# Mutating a helical minibinder against Pnuc_0701

Pnuc_0701 is a nucleoid-associated protein from the bacterium Polynucleobacter asymbioticus. The site considered here is mostly helical, mixing methionines and aromatic rings with polar side chains, and takes in a short loop and a proline-rich tail.

Target sequence: MMKGGLAGLMKQAQQMQEKMKTAQAELAALEVNGQAAGGLVKVAISGKYELKRVQIDPGAMDDREMLEDLIVTAYTEAFKQVEAASTQLMSGATAGMPMPPGFKLPF

The binder has 92 residues and meets the site with two helices.

Starting binder sequence: SEEEEEEVKEAKKALELLEESIEENIDQLRRYYAPRQILGKARGKSPKEGLKEFLRSSTFELGVLKLMIEVAKRLGEAIEEKEEEIKRKKRQ

In silico complex, binder last:
């Protein structure tokens, strides 16, 4: 049961804000790489889901429809990596935090 | 008292910073949503399937956001109560 008083709530808010700030900073610094067809297409995205680079091997340039599919595949792999990292960082940030009375996380 | 007024000032700053963190988490969810829908469509998923998957994949992050909002609400209420208490003491 979370204690109410102003000082207690202020400390909880400060702890939450500090942990979330740290987690968001780690996401902002994160860069992941996805690939397709053994590296014929490579995609890098940031933890903020920003596309940073696309690298295409010349061997992938002769078939436009295949290239388009490979780009989607490589991006999807990178996107899933950010998705997993985001969940892991948020889980760590909430570990051990006191809950307000009557509050329950959906998971 | 001056200590009580300083505590309120510190609490208001803590609330402001938590609210900024709430906004940052909302922005991250927004950045996640659009690419997820686009990628789902590219893989043949309907908009309804895409929405269901987004909600399921975001359950944890939405729960964290709900917790932050609850703490912000309770802190805001505690600040208001303390401010009213200080005002009553000044009238005496």
């Amino acid at each position: 049961m979370m204690k109410g008083g102003l000082a207690g709530l202020m400390k909880q808010a400060q702890q939450m804000q500090e942990k979330m700030k740290t987690a968001q900073a780690e996401l902002a610094a994160l860069e992941v790489n996805g690939q397709a067809a053994g590296g014929l297409v490579k995609v890098a995205i940031s933890g903020k889901y920003e596309l940073k680079r696309v690298q295409i091997d010349p061997g992938a340039m002769d078939d436009r429809e295949m290239l388009e599919d490979l780009i989607v595949t490589a991006y999807t792999e990178a996107f899933k990596q950010v998705e997993a990292a985001s969940t892991q960082l948020m889980s760590g940030a909430t570990a051990g935090m006191p809950m307000p009375p009557g509050f329950k996380l959906p998971f | 008292s001056e200590e009580e007024e300083e505590e309120v000032k510190e609490a208001k700053k803590a609330l402001e910073l938590l609210e900024e963190s709430i906004e940052e988490n909302i922005d991250q969810l927004r950045r996640y949503y659009a690419p997820r829908q686009i990628l789902g469509k590219a893989r043949g998923k309907s908009p309804k399937e895409g929405l269901k998957e987004f909600l399921r994949s975001s359950t944890f992050e939405l729960g964290v956001l709900k917790l932050m909002i609850e703490v912000a609400k309770r802190l805001g209420e505690a600040i208001e109560e303390k401010e009213e208490e200080i005002k009553r003491k000044k009238r005496q």

All structures and binding outcomes here come from computation, and none has been measured. In each round, a script applies mutations to the running best, initially the starting design. Mutated residues always belong to the binder, and the residues they touch belong to the target.

Round 1. Ala11 to Ile and Ala78 to Val enlarge two alanines that rest against target Leu6, with Ala11 also touching Met10. The pair is predicted to weaken binding greatly. Ile11 keeps the same partners, while Val78 only grazes Leu6 and Leu9. Branched side chains may be too bulky where the helices come this close, though neither mutation can be blamed individually.

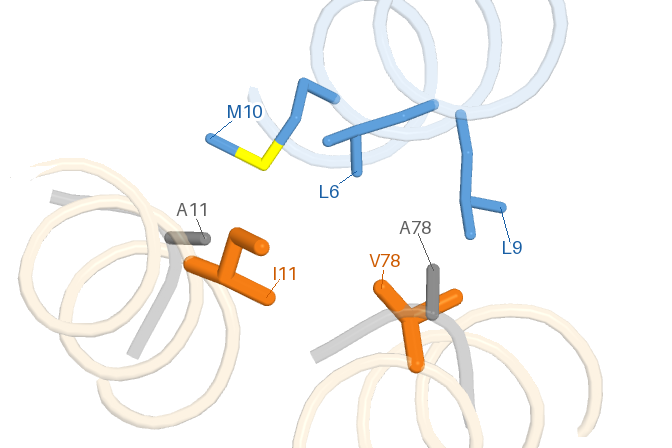
Ala11 to Ile and Ala78 to Val, with old side chains gray, new ones orange, and target Leu6, Leu9 and Met10 blue. In every panel, a dashed line is a polar contact in that particular model; only those that persist from model to model count as bonds in the text.

Round 2. Leu39 to Val shortens a side chain touching target Tyr75 and Phe79, and Ser57 to Ile replaces one that brushes Glu83. The variant's affinity is estimated to be lower than that of the running best. Both positions keep their partners, but binder Phe60 loses target Met90 and Ser91. Valine may fill its space less well, or isoleucine may sit poorly beside a charge.

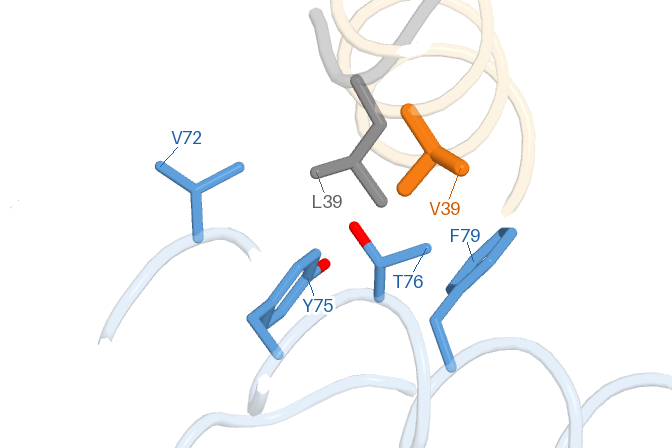
Leu39 to Val beside target Tyr75 and Phe79.

Round 3. Ala14 to Leu and Leu18 to Asn alter residues lying against target Gln14 and Ala13, respectively. Modelled against the target, the variant shows a loss in affinity. Leu14 adds Met10 and Ala13, while Asn18 reaches Gln17 and hydrogen-bonds to the Ala13 backbone. Crowding, or the cost of burying a polar amide, could outweigh these additions.

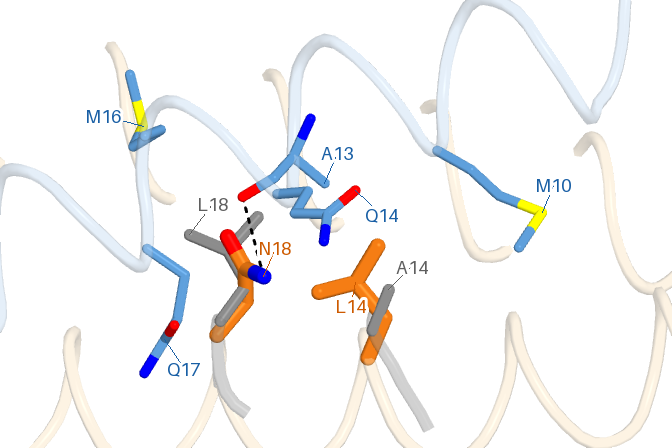
Ala14 to Leu and Leu18 to Asn near target Met10, Ala13, Gln14 and Gln17.

Round 4. Asn25 to Leu replaces a hydrogen-bond partner of target Gln24, and Gly40 to Ala changes a position with no lasting contact. Against the running best, the pair likely loses on predicted binding. Leu25 meets Met90, and Ala40 stays uninvolved. Nearby, binder Gln28 and Tyr32 switch their hydrogen bonds to target Ser86, and Tyr32 leaves Phe79, suggesting a less favorable local fit.

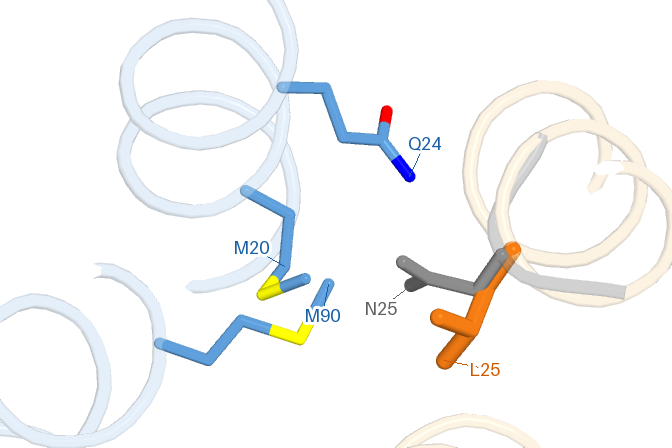
Asn25 to Leu among target Met20, Gln24 and Met90.

Round 5. Glu24 to Val changes a residue that skims target Gln24. Tyr32 to Lys replaces a ring that touches Tyr49 and Phe79 and hydrogen-bonds to Glu83. This form is predicted to perform slightly better than the running best, and both mutations carry forward. Val24 settles against Gln24, while Lys32 keeps the ring's neighbors and forms a salt bridge with Glu83. Either closer packing or charge pairing could account for the small gain.

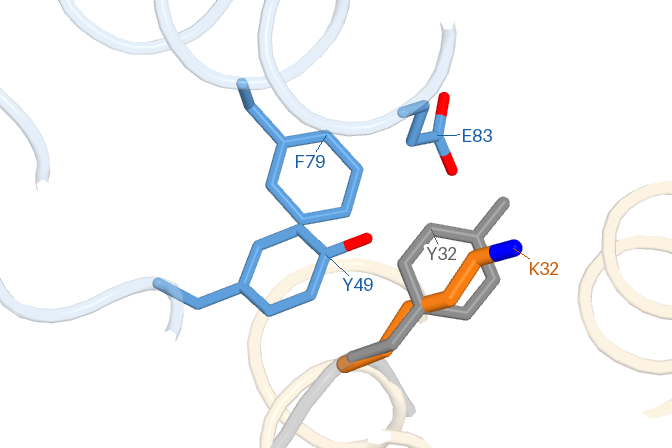
Tyr32 to Lys with target Tyr49, Phe79 and Glu83.

Round 6. Asn25 to Leu and Gln28 to Phe replace amides that hydrogen-bond to target Gln24 and the Gly47 backbone, respectively; Gln28 also touches Tyr49. Together they leave predicted binding about unchanged and are not kept. Leu25 contacts Met20 and Met90, and Phe28 lies against Leu27, Tyr49 and Ser86. Nonpolar contact may roughly repay the lost hydrogen bonds.

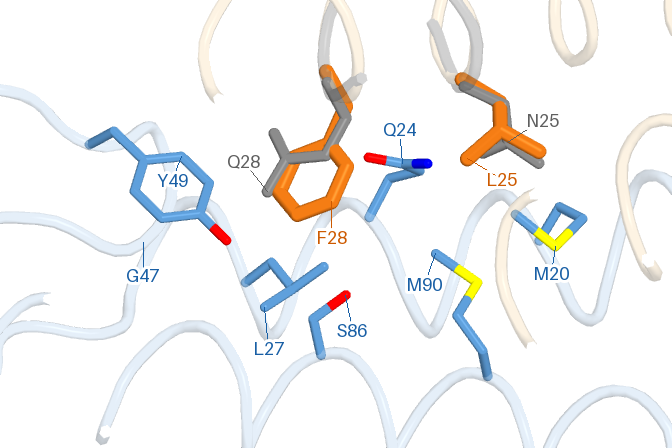
Asn25 to Leu and Gln28 to Phe near target Met20, Gln24, Leu27, Tyr49 and Met90.

Round 7. Ser21 to Gln changes a residue whose backbone hydrogen-bonds to target Gln24, and Lys32 to Val removes the charge paired with Glu83. Affinity is estimated to be close to that of the running best, which stays. Gln21 reaches Met20 and Lys21, while Val32 retains Tyr49 and Phe79. The salt bridge seems dispensable, unless the glutamine compensates for it.

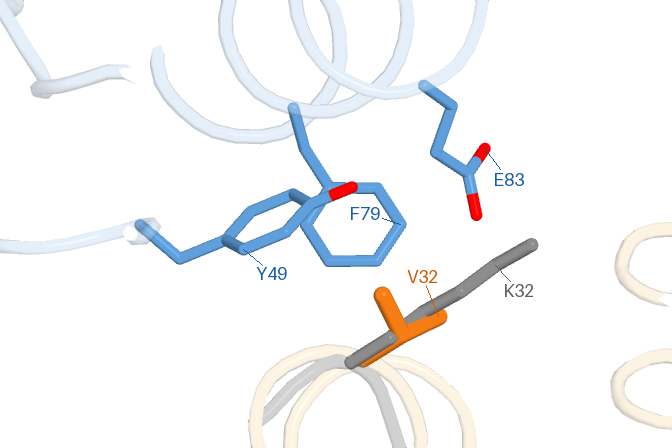
Lys32 to Val with target Tyr49, Phe79 and Glu83.

Round 8. Asn25 to Phe and Lys32 to Tyr put rings in place of polar partners of target Gln24 and Glu83. The computed result is a loss in affinity. Phe25 meets Met20 and Met90, and Tyr32 trades the salt bridge for a hydrogen bond. Binder Arg36 also loses contact with target Phe79, so the added bulk may disturb neighboring side chains.

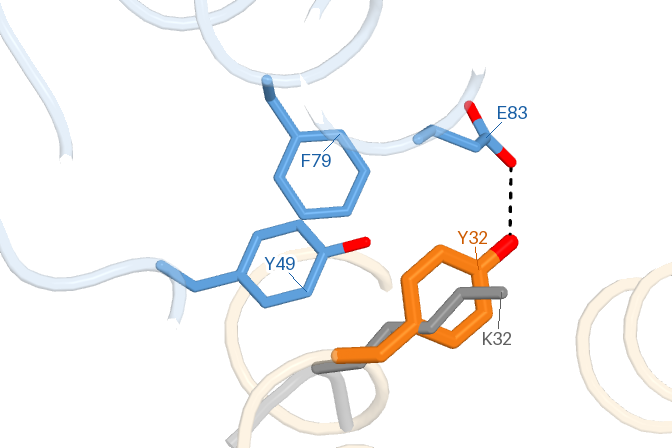
Lys32 to Tyr beside target Tyr49, Phe79 and Glu83.

Round 9. Leu67 to Glu and Val71 to Phe alter the binder's second helix. Both old residues touch target Met16 and Pro100, with Leu67 also reaching Met99, Phe103 and Leu105, and Val71 reaching Gln12 and Ala13. Against the running best, the pair likely ties on predicted binding and is set aside. Glu67 retains only Met99 and Phe103, while Phe71 contacts Leu9, Gln12 and Ala13. The contacts do not explain why losing so much packing costs so little.

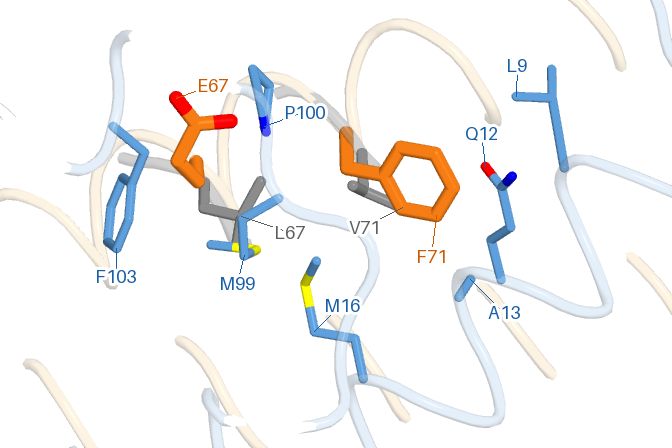
Leu67 to Glu and Val71 to Phe near target Leu9, Met16, Met99 and Phe103.

Round 10. Arg43 to Tyr changes a residue with no consistent partner, and Phe60 to Val shrinks one touching target Phe107. This form is modelled to perform better than the running best and takes its place. Tyr43 rests on Thr76, and Val60 contacts Thr87, Met90 and Ser91 as well as Phe107. Neighboring binder Glu61 gains a hydrogen bond to the target's Thr87 backbone. The smaller valine may let the helix sit closer, while tyrosine may help by extending the interface.

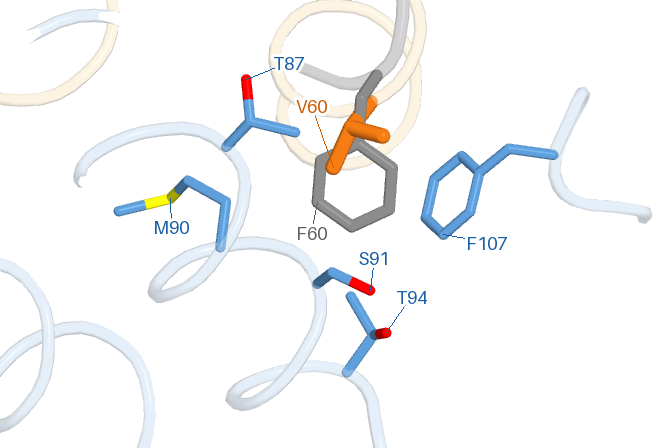
Phe60 to Val among target Thr87, Met90, Ser91 and Phe107.

Round 11. Pro35 to Val and Lys66 to Gly replace residues touching target Phe79 and Phe103, respectively. The pair is predicted to strengthen binding, and both mutations are kept. Val35 nestles among Tyr49, Tyr75 and Phe79, while Gly66 hardly reaches Phe103. Valine plausibly suits this aromatic patch and supplies the helical backbone hydrogen bond that proline cannot donate, but its effect is not isolated.

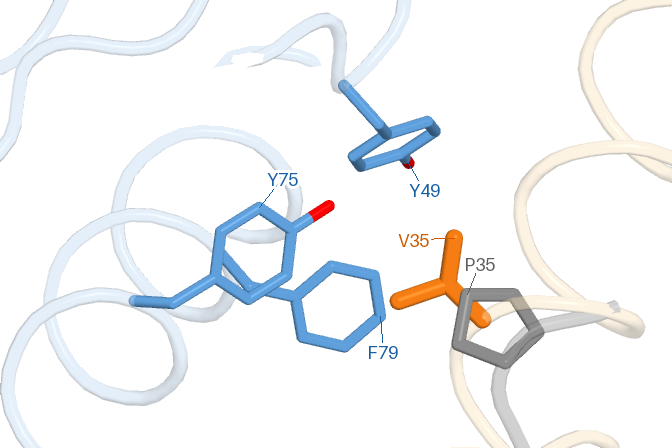
Pro35 to Val with target Tyr49, Tyr75 and Phe79.

Round 12. Asn25 to Tyr and Gln28 to Phe replace the hydrogen-bond partners of target Gln24 and Gly47, with Gln28 now also touching Leu27. Estimated affinity is close to that of the running best, so neither is retained. Tyr25 finds Met20 and Met90, and Phe28 meets Leu27, Tyr49 and Ser86. As in round 6, packing appears to substitute for polar contacts without improving on them.

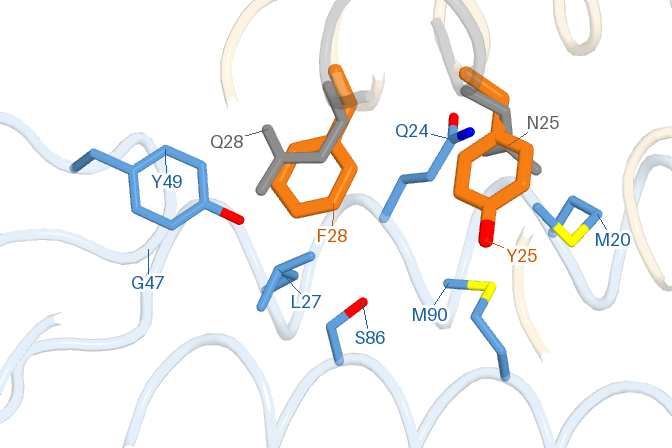
Asn25 to Tyr and Gln28 to Phe near target Met20, Gln24, Leu27, Tyr49 and Met90.

Round 13. Ser21 to Ala removes a hydroxyl beside target Gln24, and Arg36 to Thr shortens a residue that touches Phe79 and pairs with Glu83. The prediction is no real change in affinity, and the running best stands. Ala21 keeps the backbone hydrogen bond, which needs no hydroxyl, and adds Gln17. Thr36 loses the salt bridge and only brushes Phe79, perhaps tolerably because binder Lys32 still pairs with Glu83.

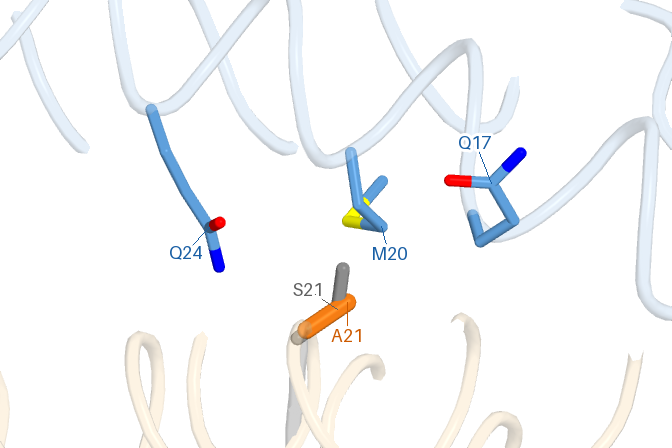
Ser21 to Ala beside target Gln17, Met20 and Gln24.

Round 14. Leu17 to His changes a neighbor of target Gln17. Arg74 to Glu reverses the charge of a residue that touches Leu9 and Pro100 and hydrogen-bonds to the Pro101 backbone. The pair likely ties with the running best on computed binding and is dropped. His17 keeps Gln17, while Glu74 contacts Met2 and Leu9, suggesting that the arginine's link to the tail is not essential.

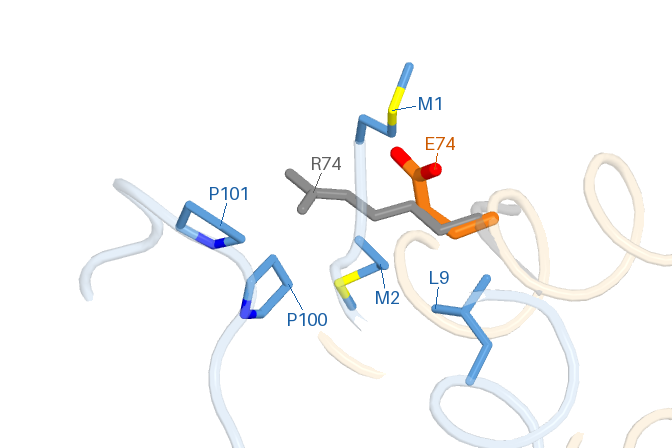
Arg74 to Glu near target Met2, Leu9, Pro100 and Pro101.

Round 15. Gln28 to Phe and Arg36 to Thr change one residue contacting target Leu27 and Gly47 and another contacting Phe79 and Glu83. This form is expected to perform on a par with the running best and is not adopted. Phe28 again meets Leu27, Tyr49 and Ser86, and Thr36 scarcely reaches Phe79. The effects may be small, or they may cancel.

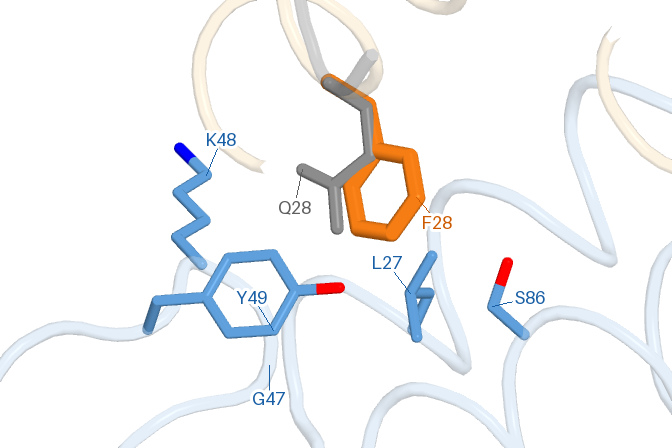
Gln28 to Phe among target Leu27, Gly47, Tyr49 and Ser86.

Round 16. Glu7 to Trp replaces a neighbor of target Leu6, and Leu39 to Trp replaces one of Tyr75, Thr76 and Phe79. The mutations weaken predicted binding. Trp7 adds Met10, but Trp39 touches only Val72 and Tyr75. Binder Ala11, Ala14 and Leu18 also lose contacts, which suggests that one or both large rings displace the first helix.

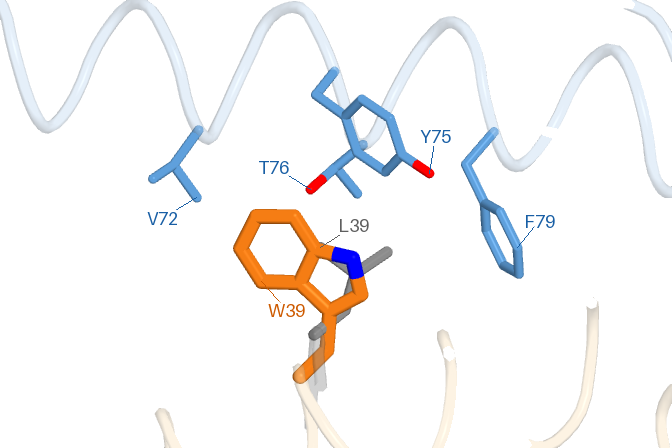
Leu39 to Trp with target Val72, Tyr75, Thr76 and Phe79.

Round 17. Ser21 to Ala, beside target Gln24, accompanies Tyr43 to Arg, which removes a ring now touching Val72 and hydrogen-bonding to Thr76. Affinity is estimated to be near that of the running best, which remains in place. Ala21 preserves its backbone bond, while Arg43 forms a salt bridge with Asp69 and a hydrogen bond with Thr73. Position 43 seems to have alternative ways of engaging this helix.

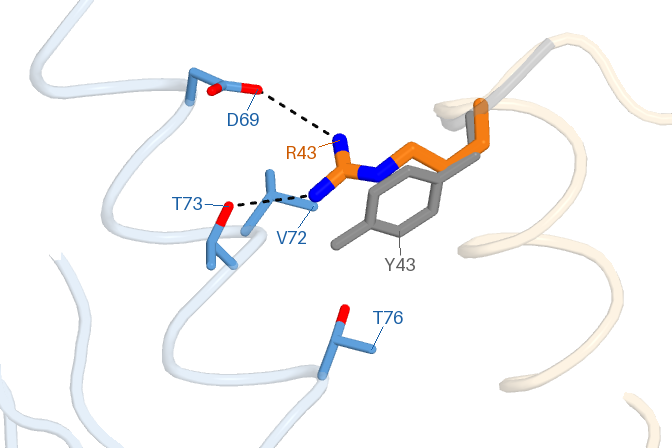
Tyr43 to Arg near target Asp69, Val72, Thr73 and Thr76.

Round 18. Lys32 to Tyr changes the residue spanning target Tyr49, Phe79 and Glu83, and Val60 to Leu lengthens one touching Thr87, Met90 and Phe107. Modelled against the target, the variant shows essentially no change in affinity and is not kept. Tyr32 hydrogen-bonds to Glu83, and Leu60 swaps Thr87 for Ser91. Each keeps most of its neighbors, which may explain the tie.

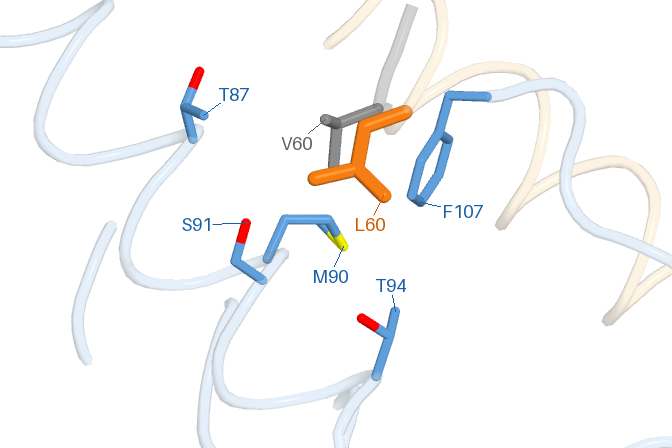
Val60 to Leu among target Thr87, Met90, Ser91 and Phe107.

Round 19. Gln28 to Phe and Ser57 to Gly remove side chains that hydrogen-bond to the target's Gly47 backbone and Glu83, respectively. Against the running best, the pair likely ties on predicted binding and is not carried forward. Phe28 takes its familiar place against Leu27, Tyr49 and Ser86, while Gly57 only skims Glu83. The serine's bond may add little, or the ring may offset its loss.

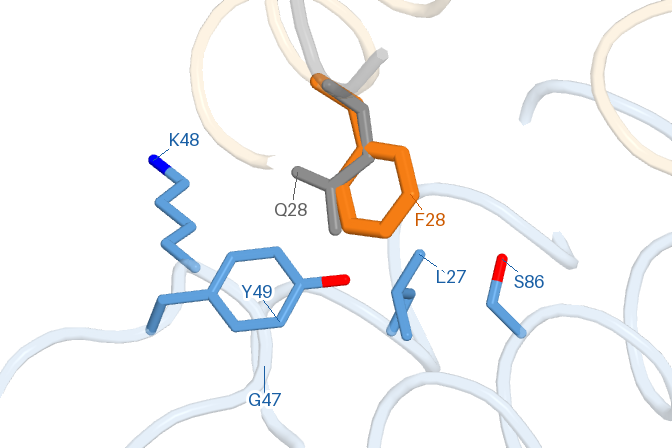
Gln28 to Phe beside target Leu27, Gly47, Tyr49 and Ser86.

The best design overall comes from round 11 and carries Glu24 to Val, Tyr32 to Lys, Pro35 to Val, Arg43 to Tyr, Phe60 to Val and Lys66 to Gly. It is predicted to bind far better than the starting design, with a confidently modelled interface.

Final binder sequence: SEEEEEEVKEAKKALELLEESIEVNIDQLRRKYAVRQILGKAYGKSPKEGLKEFLRSSTVELGVLGLMIEVAKRLGEAIEEKEEEIKRKKRQ

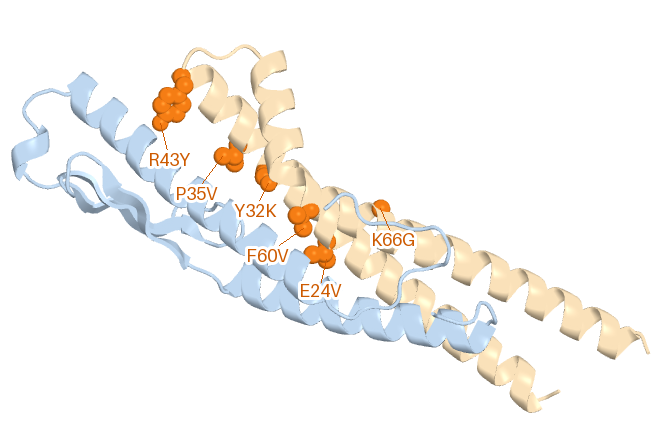
The final complex, with the target pale blue, the binder pale orange and side chains that differ from the start as orange spheres.

So what does this target want from a binder? The predictions favor modestly sized nonpolar side chains: binder Val35 and Leu39 at the target's aromatic patch of Tyr49, Tyr75 and Phe79, and binder Val60, or perhaps leucine, against target Met90 and Phe107. Binder Leu18, Val64, Leu67, Met68, Val71 and Leu75 continue that surface along the target's methionine-rich helix and tail, although positions 67 and 71 tolerate a joint change.

Around this core, the favored design places binder Val24 against target Gln24, Lys32 and Arg36 beside target Glu83, and Tyr43 on target Thr76. There is some latitude here, since variants with valine at 32, threonine at 36 or arginine at 43 tie. Phenylalanine at binder position 28 repeatedly finds new contacts without a predicted gain.

The predictions also favor keeping alanine at binder positions 11 and 78, facing target Leu6, where enlarging both brings the largest loss. They argue against combining leucine at 14 with asparagine at 18, and against variants that shrink Leu39 to valine or enlarge it to tryptophan. Those with a bulkier replacement for binder Asn25 at best tie. Because every mutation is tested with a partner, these preferences are firmer for the pairs than for any single residue.